User: How does a small protein grip a surface that mixes oily methionines, charged arginines and exposed strand backbone? That is the problem posed by this DUF306 domain-containing protein from an unclassified Prevotella.

Target sequence: MNKNFFYAAMAAALLASCSTSQKATSLTALNGEWNIEKIEGKAIDKSLSENEAFLGFDTAKKSVYGCTGCNRLTGSFGIDSNNVLDLSKMGSTRMMCKDMTTETMVLGALQKVKTFKVDKKGNLLLTNEKGNTIIELTKKK

Starting minibinder, 67 residues: SEEEFVERLIDSFLDQYPEYEYLYYENLGNSRYRAFFRRRGRSRPRYVDIHFGLLGQNAWYSFPDYQ

Computed backbone of the complex, before any changes:
């Protein structure tokens, strides 16, 4: 058992370890509450909405919840090992707020989300099937 | 079930509007629900509609009495 054989076995273990760590890290990192900051590159104007726009993920129960800035959101979400995120089973209240701009942006953007990633800063990026960022969120403190 | 999420959504609504008390909800069909509330100190109930599926702006909007 020479150094070359040891290095090959160690390299294979590292690759498997990285893959497992990435999957566990991604699911764990999704959990919690996230303030909506940008939609399709445009910052949300927080002065327009009566309430903070946010999403919460409970990864143990596979539930999603939040606020569009006006209406409350609830539902289940699907997730797989490739960070595919299925938000198609959400519901919302349907009340009229004084300004509906943020809600319209949030609801329209949610329909385009297909995947997610967490960046190096700890921000949540909800992305389309091409990997383009649709919604950028920051962790609630 | 959809009804479990309706109940969670009602709880979430009450967190945001604590001046209301929950009364009951009705199933309107087609993944639509109507939750009834009453503002504390008032006798007239109000409702908020609840829709599942992010299908755009096809539904009536309602106002809770919060003024």
């Amino acid at each position: 058992m020479n150094k070359n054989f040891f290095y090959a076995a160690m390299a294979a273990a590292l690759l498997a370890s990285c893959s497992t760590s990435q999957k566990a890290t991604s699911l764990t990192a999704l959990n919690g509450e996230w303030n909506i900051e940008k939609i399709e590159g445009k910052a949300i104007d927080k002065s327009l909405s009566e309430n903070e726009a946010f999403l919460g993920f409970d990864t143990a129960k596979k539930s999603v919840y939040g606020c569009t800035g006006c209406n409350r959101l609830t539902g289940s979400f699907g997730i797989d090992s490739n960070n595919v995120l299925d938000l198609s089973k959400m519901g919302s209240t349907r009340m009229m707020c004084k300004d509906m701009t943020t809600e319209t942006m949030v609801l329209g953007a949610l329909q385009k989300v297909k995947t997610f990633k967490v960046d190096k800063k700890g921000n949540l990026l909800l992305t389309n099937e091409k990997g383009n960022t649709i919604i950028e969120l920051t962790k609630k403190k | 079930s959809e009804e479990e999420f309706v109940e969670r959504l009602i709880d979430s609504f009450l967190d945001q509007y604590p001046e209301y008390e929950y009364l009951y909800y009705e199933n309107l069909g087609n993944s639509r629900y109507r939750a009834f509330f009453r503002r504390r100190g008032r006798s007239r109930p109000r409702y908020v509609d609840i829709h599942f599926g992010l299908l755009g702006q096809n539904a009536w909007y309602s106002f809770p009495d919060y003024q």

Reply: It has to cover nonpolar groups while leaving partners for the polar ones it takes away from water. The starting binder brings its first helix, its third strand and nearby loops to the task. All structures and binding changes here are computed, with none measured. Substitutions are always in the binder, and each candidate is built from the running best and compared with it.

User: What does D49→N do, in the third strand?

Reply: It is predicted to strengthen binding, and N49 enters the running best. Like the aspartate, the asparagine pairs backbone to backbone with target R94. Binder A59 gains contact with that arginine, while binder Q16 loses a hydrogen bond to target N51. The swap removes a negative charge with little change in shape, but these contacts do not clearly explain the gain.

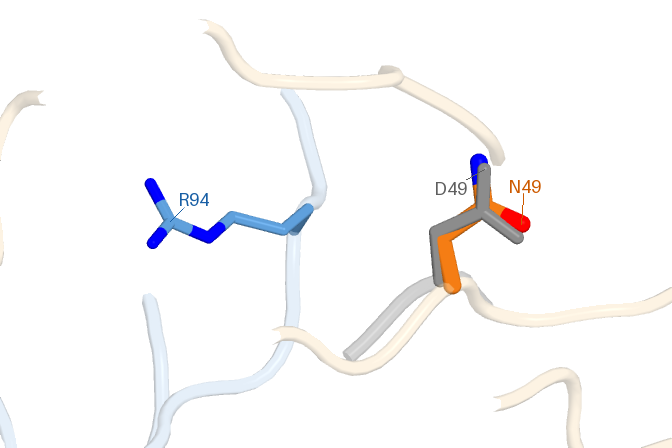
D49→N beside target R94, with the old side chain gray, the new one orange and target residues blue. Each close-up shows one of several predicted models, with close polar atoms joined by dashes; the text follows the consensus of the predictions, so the two can differ.

User: What about L9→H, F13→L and V48→I together?

Reply: Predicted affinity decreases sharply, and no reliable bound arrangement emerges. In the binder's helix, L9 had rested against target R72, L73, T74, S92 and T93, and F13 against target M95; strand residue V48 had met target T93. A polar histidine may suit the leucine's enclosed position poorly, though any of the three could be responsible.

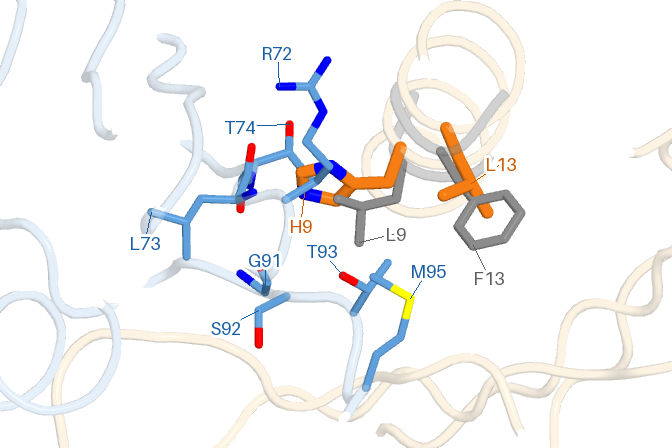
L9→H and F13→L laid onto the earlier pose, near target R72, T74 and M95.

User: And Q16→Y, in the helix?

Reply: This candidate is predicted to bind far more weakly. The glutamine lay against target N51 and R72 and hydrogen-bonded to the backbone of target C70. Tyrosine touches and hydrogen-bonds only to R72, and the binder shifts, losing the contacts of its L9, F13 and A59 with target S92, M95 and R94, respectively. In this setting, the ring seems to fit at the expense of packing elsewhere.

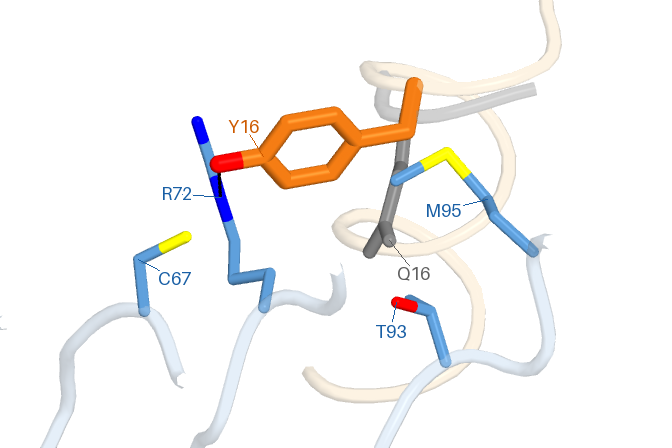
Q16→Y near target C67 and R72, with the old binder laid onto the new pose.

User: How do N49→L, H51→L, A59→P and Y61→F fare?

Reply: They are predicted to weaken binding greatly, leaving the binder's placement uncertain. Binder N49 and H51 had paired with the backbone of target R94 and S92. In the loop, A59 had touched target R94, and Y61 had covered target R94, M95, M96 and M100. Proline restricts the backbone and phenylalanine lacks a hydroxyl, but their effects cannot be separated from those of the leucines.

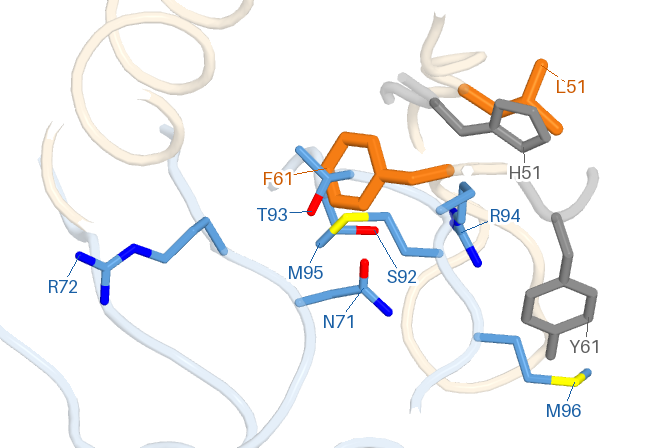
Y61→F and H51→L laid onto the earlier pose, near target S92, R94 and M96.

User: What happens with H51→N, L55→E and Y61→I?

Reply: Predicted affinity falls steeply, with no dependable model of the complex. Binder H51 had leaned on target R94, whereas loop residue L55 only grazed target Q111. Isoleucine is shorter than tyrosine and may be unable to span the target's methionines, although it is not tested alone.

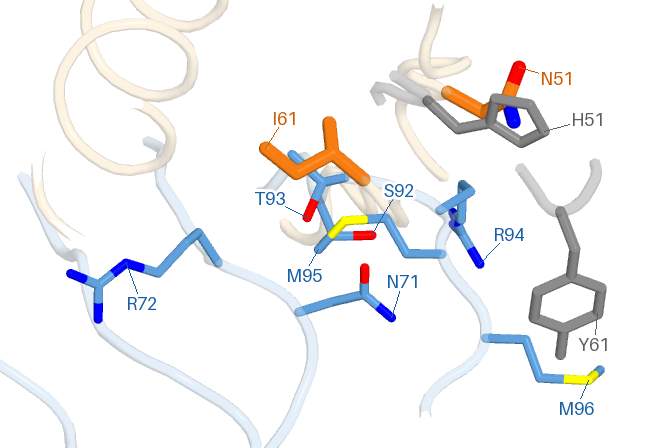
Y61→I and H51→N laid onto the earlier pose, near target S92, R94 and M95.

User: Suppose we make S12→K, L55→M, Q57→A and A59→R.

Reply: Much weaker binding is predicted, and the pose is unresolved. Binder S12 had hydrogen-bonded to target R72, and A59 had sat against target R94; the other two positions contributed little contact. Both small residues become long and positive beside arginines, so crowding or repulsion is plausible.

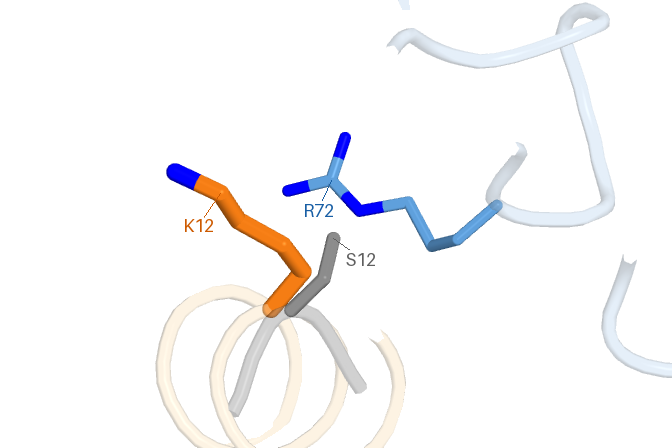
S12→K laid onto the earlier pose beside target R72.

User: What of L9→E, N58→R, F63→M and D65→N?

Reply: The set is predicted to weaken binding severely, without a credible docked structure. Of these binder residues, only L9 had steady contact with the target. Burying a carboxylate in its place would be costly, though the three loop changes could also disturb the binder's shape.

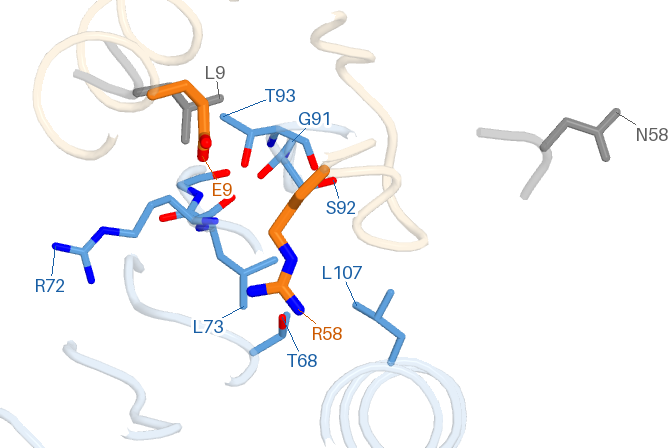
L9→E and N58→R laid onto the earlier pose, with target R72, T74 and L107.

User: And S12→V, F13→Y, Y61→I and D65→F?

Reply: Predicted affinity drops a long way, and the binder finds no convincing position. Valine cannot make the serine's side-chain hydrogen bond to target R72. Binder position 13 gains a hydroxyl near target M95, position 61 loses its ring, and position 65 had no lasting contact. No single cause stands out.

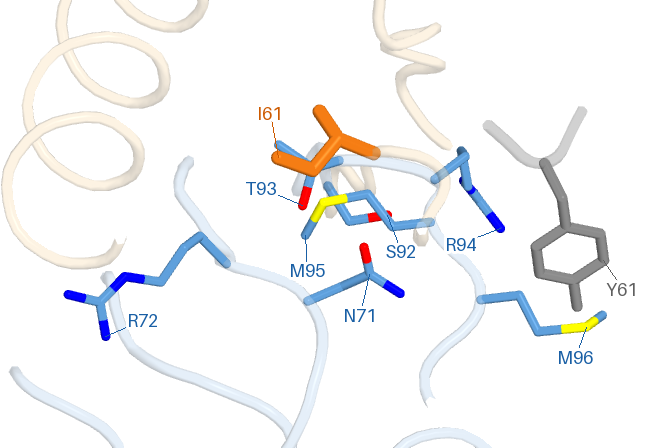
Y61→I laid onto the earlier pose, near target R94, M95 and M96.

User: What does S12→A do alone?

Reply: It is predicted to weaken binding markedly, with no trustworthy pose. Alanine removes just the hydroxyl of a serine that hydrogen-bonded to target R72. That suggests the bond matters in this version of the binder, although there is no reliable structure to confirm it.

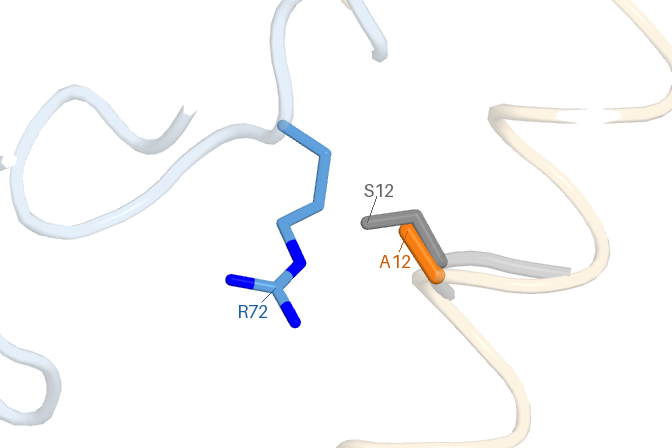
S12→A laid onto the earlier pose beside target R72.

User: How about L55→I, A59→I, Y61→M and D65→Y, all in loops?

Reply: The binder is predicted to bind much more weakly, despite some new contacts. Its I55 reaches target M90, L107 and L110, its I59 and W60 form backbone hydrogen bonds to target R94, and its Y65 brushes target M96. However, binder M61 keeps only target M96 from the tyrosine's broad footprint. That loss may outweigh the additions.

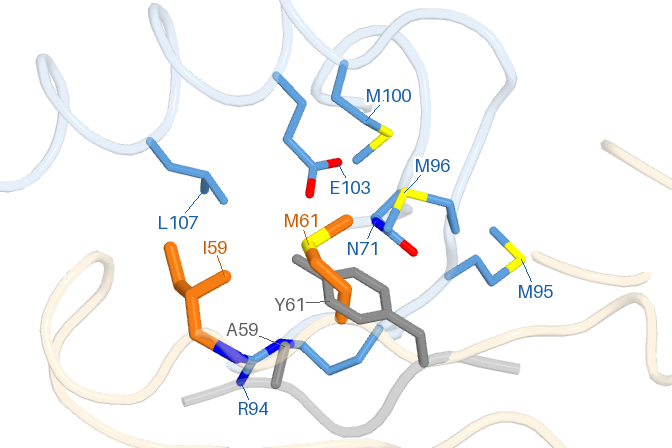
Y61→M and A59→I among target R94, M95, M96 and M100.

User: What comes of L55→R, Q57→R and Y61→W?

Reply: Predicted affinity decreases substantially. Binder W61 only skims target R94 and leaves the methionines, while binder A59 and P64 lose touch with target R94 and M95. Neither new arginine finds a firm partner. A larger ring apparently does not guarantee better coverage, though added positive charge may contribute too.

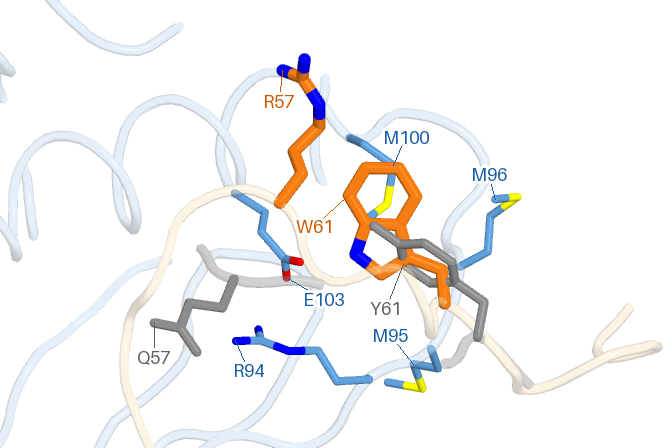
Y61→W and Q57→R near target R94, M95 and M96.

User: What if S12→A is combined with H51→L?

Reply: Predicted affinity increases, and both join N49 in the running best. Binder A12 still rests on target R72, without the serine's hydrogen bond. Binder L51 keeps the backbone pairing with target S92 and the contact with target R94. Binder F52 gains target M90, while binder A59 and P64 lose contacts. Since S12→A alone is unfavorable, the leucine makes the difference here, perhaps by suiting the hydrocarbon stretch of the arginine better than histidine does.

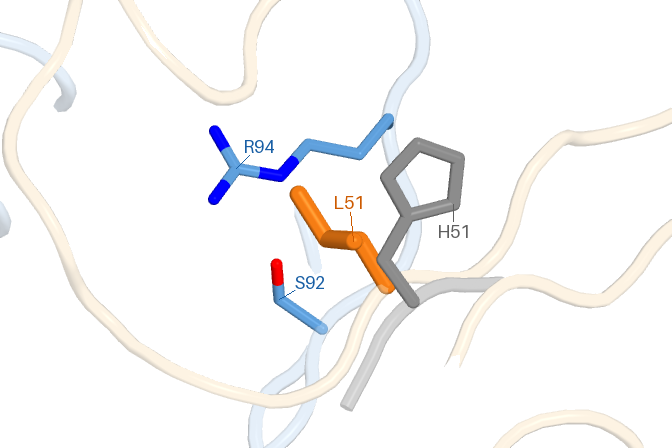
H51→L beside target S92 and R94.

User: And L55→R by itself?

Reply: A large decrease in affinity is predicted, with no well-defined complex. In the running best, binder L55 hydrogen-bonds through its backbone to target Q111. Arginine could make the same bond, so the contacts do not explain the result.

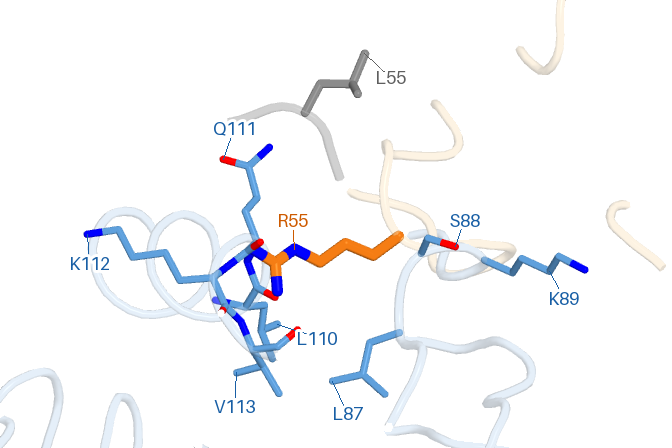
L55→R laid onto the earlier pose, near target K89, L110 and Q111.

User: What about A12→G, Y17→F, F52→H and G53→P?

Reply: These are predicted to weaken binding drastically, and no pose can be trusted. Binder A12 had touched target R72, Y17 target M95, and F52 target M90 and G91. Binder G53 had paired with the backbone of target M90. Proline has no backbone NH to donate and glycine tends to loosen helices, so either could contribute.

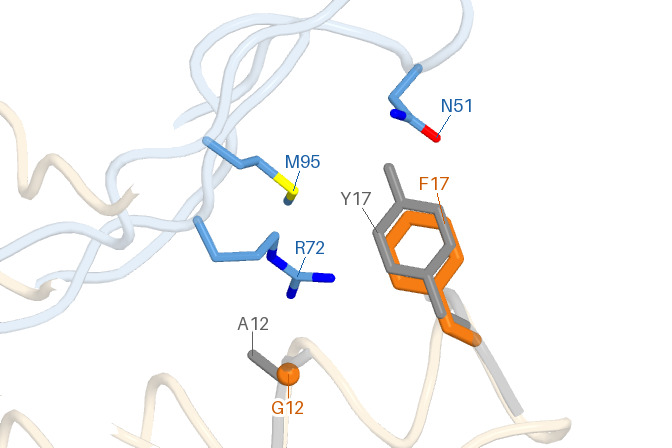
Y17→F and A12→G laid onto the earlier pose, near target N51, R72 and M95.

User: How do Q16→Y, F52→Y and W60→D fare?

Reply: This candidate is predicted to bind more tightly and becomes the running best. Binder Y16 gives up the glutamine's bond to target C70 but now lies against target N51, C67 and R72. Binder Y52 keeps target M90 and trades target G91 for K89, while D60, like the tryptophan, hardly meets target R94. In the helix, binder R8 gains a hydrogen bond to target T74, and F5 moves from target G75 and S76 to G91. The different result for Q16→Y suggests that its fit depends on the rest of the binder.

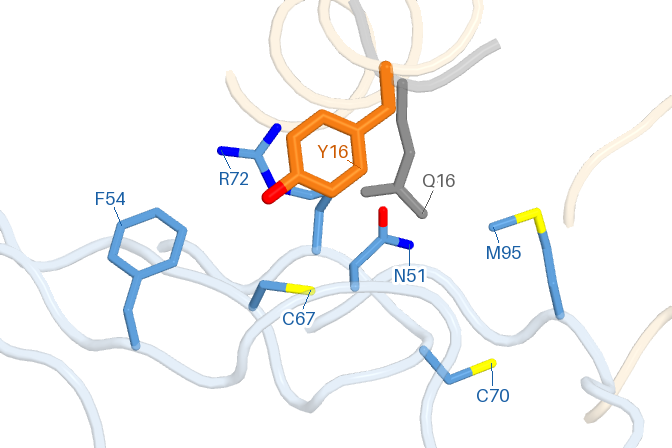
Q16→Y among target N51, C67 and R72.

User: What do R8→W, L9→V and I50→Y do?

Reply: Predicted affinity decreases greatly, and the docking becomes uncertain. Binder R8 had hydrogen-bonded to target T74 and the backbone of target V64 and G75, a network tryptophan is unlikely to reproduce. Valine shortens the well-surrounded L9, and tyrosine may crowd target T93, where binder I50 sat. Their shares of the loss are unknown.

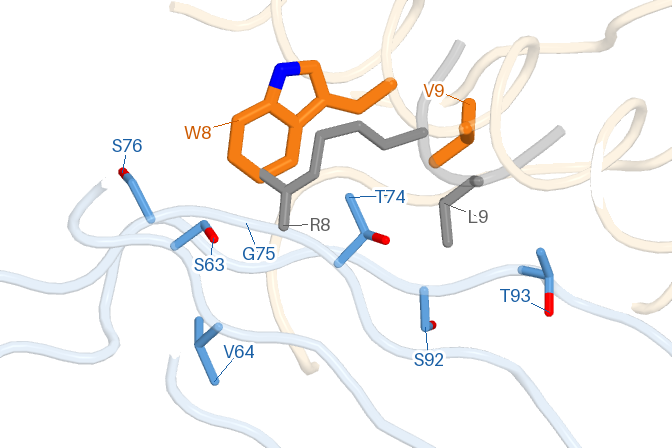
R8→W and L9→V laid onto the earlier pose, near target V64, T74 and G75.

User: And L55→R, Q57→D, S62→Q and D65→L?

Reply: Together they are predicted to strengthen binding, and all are carried forward. Binder R55 exchanges the leucine's contact with target Q111 for a backbone hydrogen bond to target R94, while binder L54 switches its backbone bond from R94 to Q111. Binder Q62 preserves the main-chain pairing with target R94 and M96 and adds contact with target M95, which binder L65 grazes and Y61 leaves. Binder R8 loses its bond to target T74, and D57 has no steady target partner. The aspartate might offset the arginine's charge, but no substitution can be credited individually.

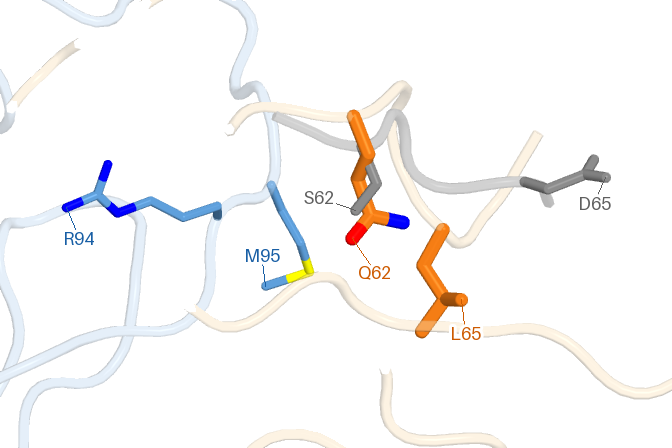
S62→Q and D65→L beside target R94 and M95.

User: Which design comes out on top?

Reply: The one just described, which has a confidently modelled interface and is predicted to bind far more tightly than the start.

Its sequence: SEEEFVERLIDAFLDYYPEYEYLYYENLGNSRYRAFFRRRGRSRPRYVNILYGLRGDNADYQFPLYQ

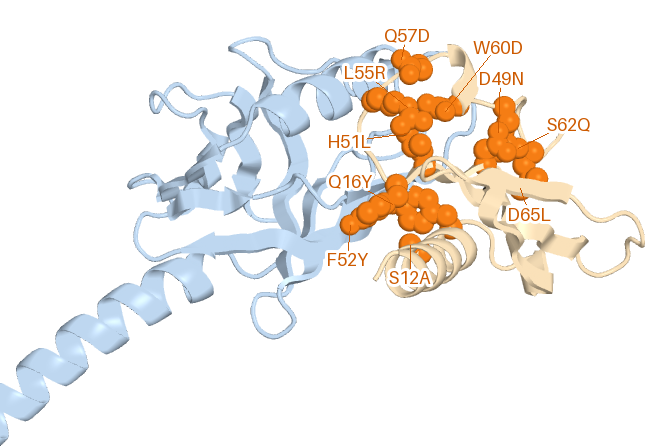
The final complex, with the target pale blue, the binder pale orange and side chains that differ from the start as orange spheres.

User: So what does this target want from a binder?

Reply: The predictions favor backbone pairing along target M90 to M96, supplied by binder N49, L51, G53 and Q62. Around it, they favor nonpolar packing: binder L9 against target R72 to T74, V48 and I50 on target T93, L51 on target R94, and F13 and Y17 on target M95. Binder Y61 covers target M96 and M100 and hydrogen-bonds to target E103. Every candidate replacing it is predicted to bind much more weakly, though each carries other substitutions.

At the edges, the favored design has binder R8 bonding to the backbone of target G75, a small residue at 12 beside target R72, and tyrosines at 16 and 52. Polar or shorter residues at binder position 9, bulk at 12 and proline at 53 look best avoided, on evidence from grouped changes. S12→A, Q16→Y and L55→R are each predicted to weaken binding alone, yet all appear in the best design, so the predictions favor them only in suitable combinations.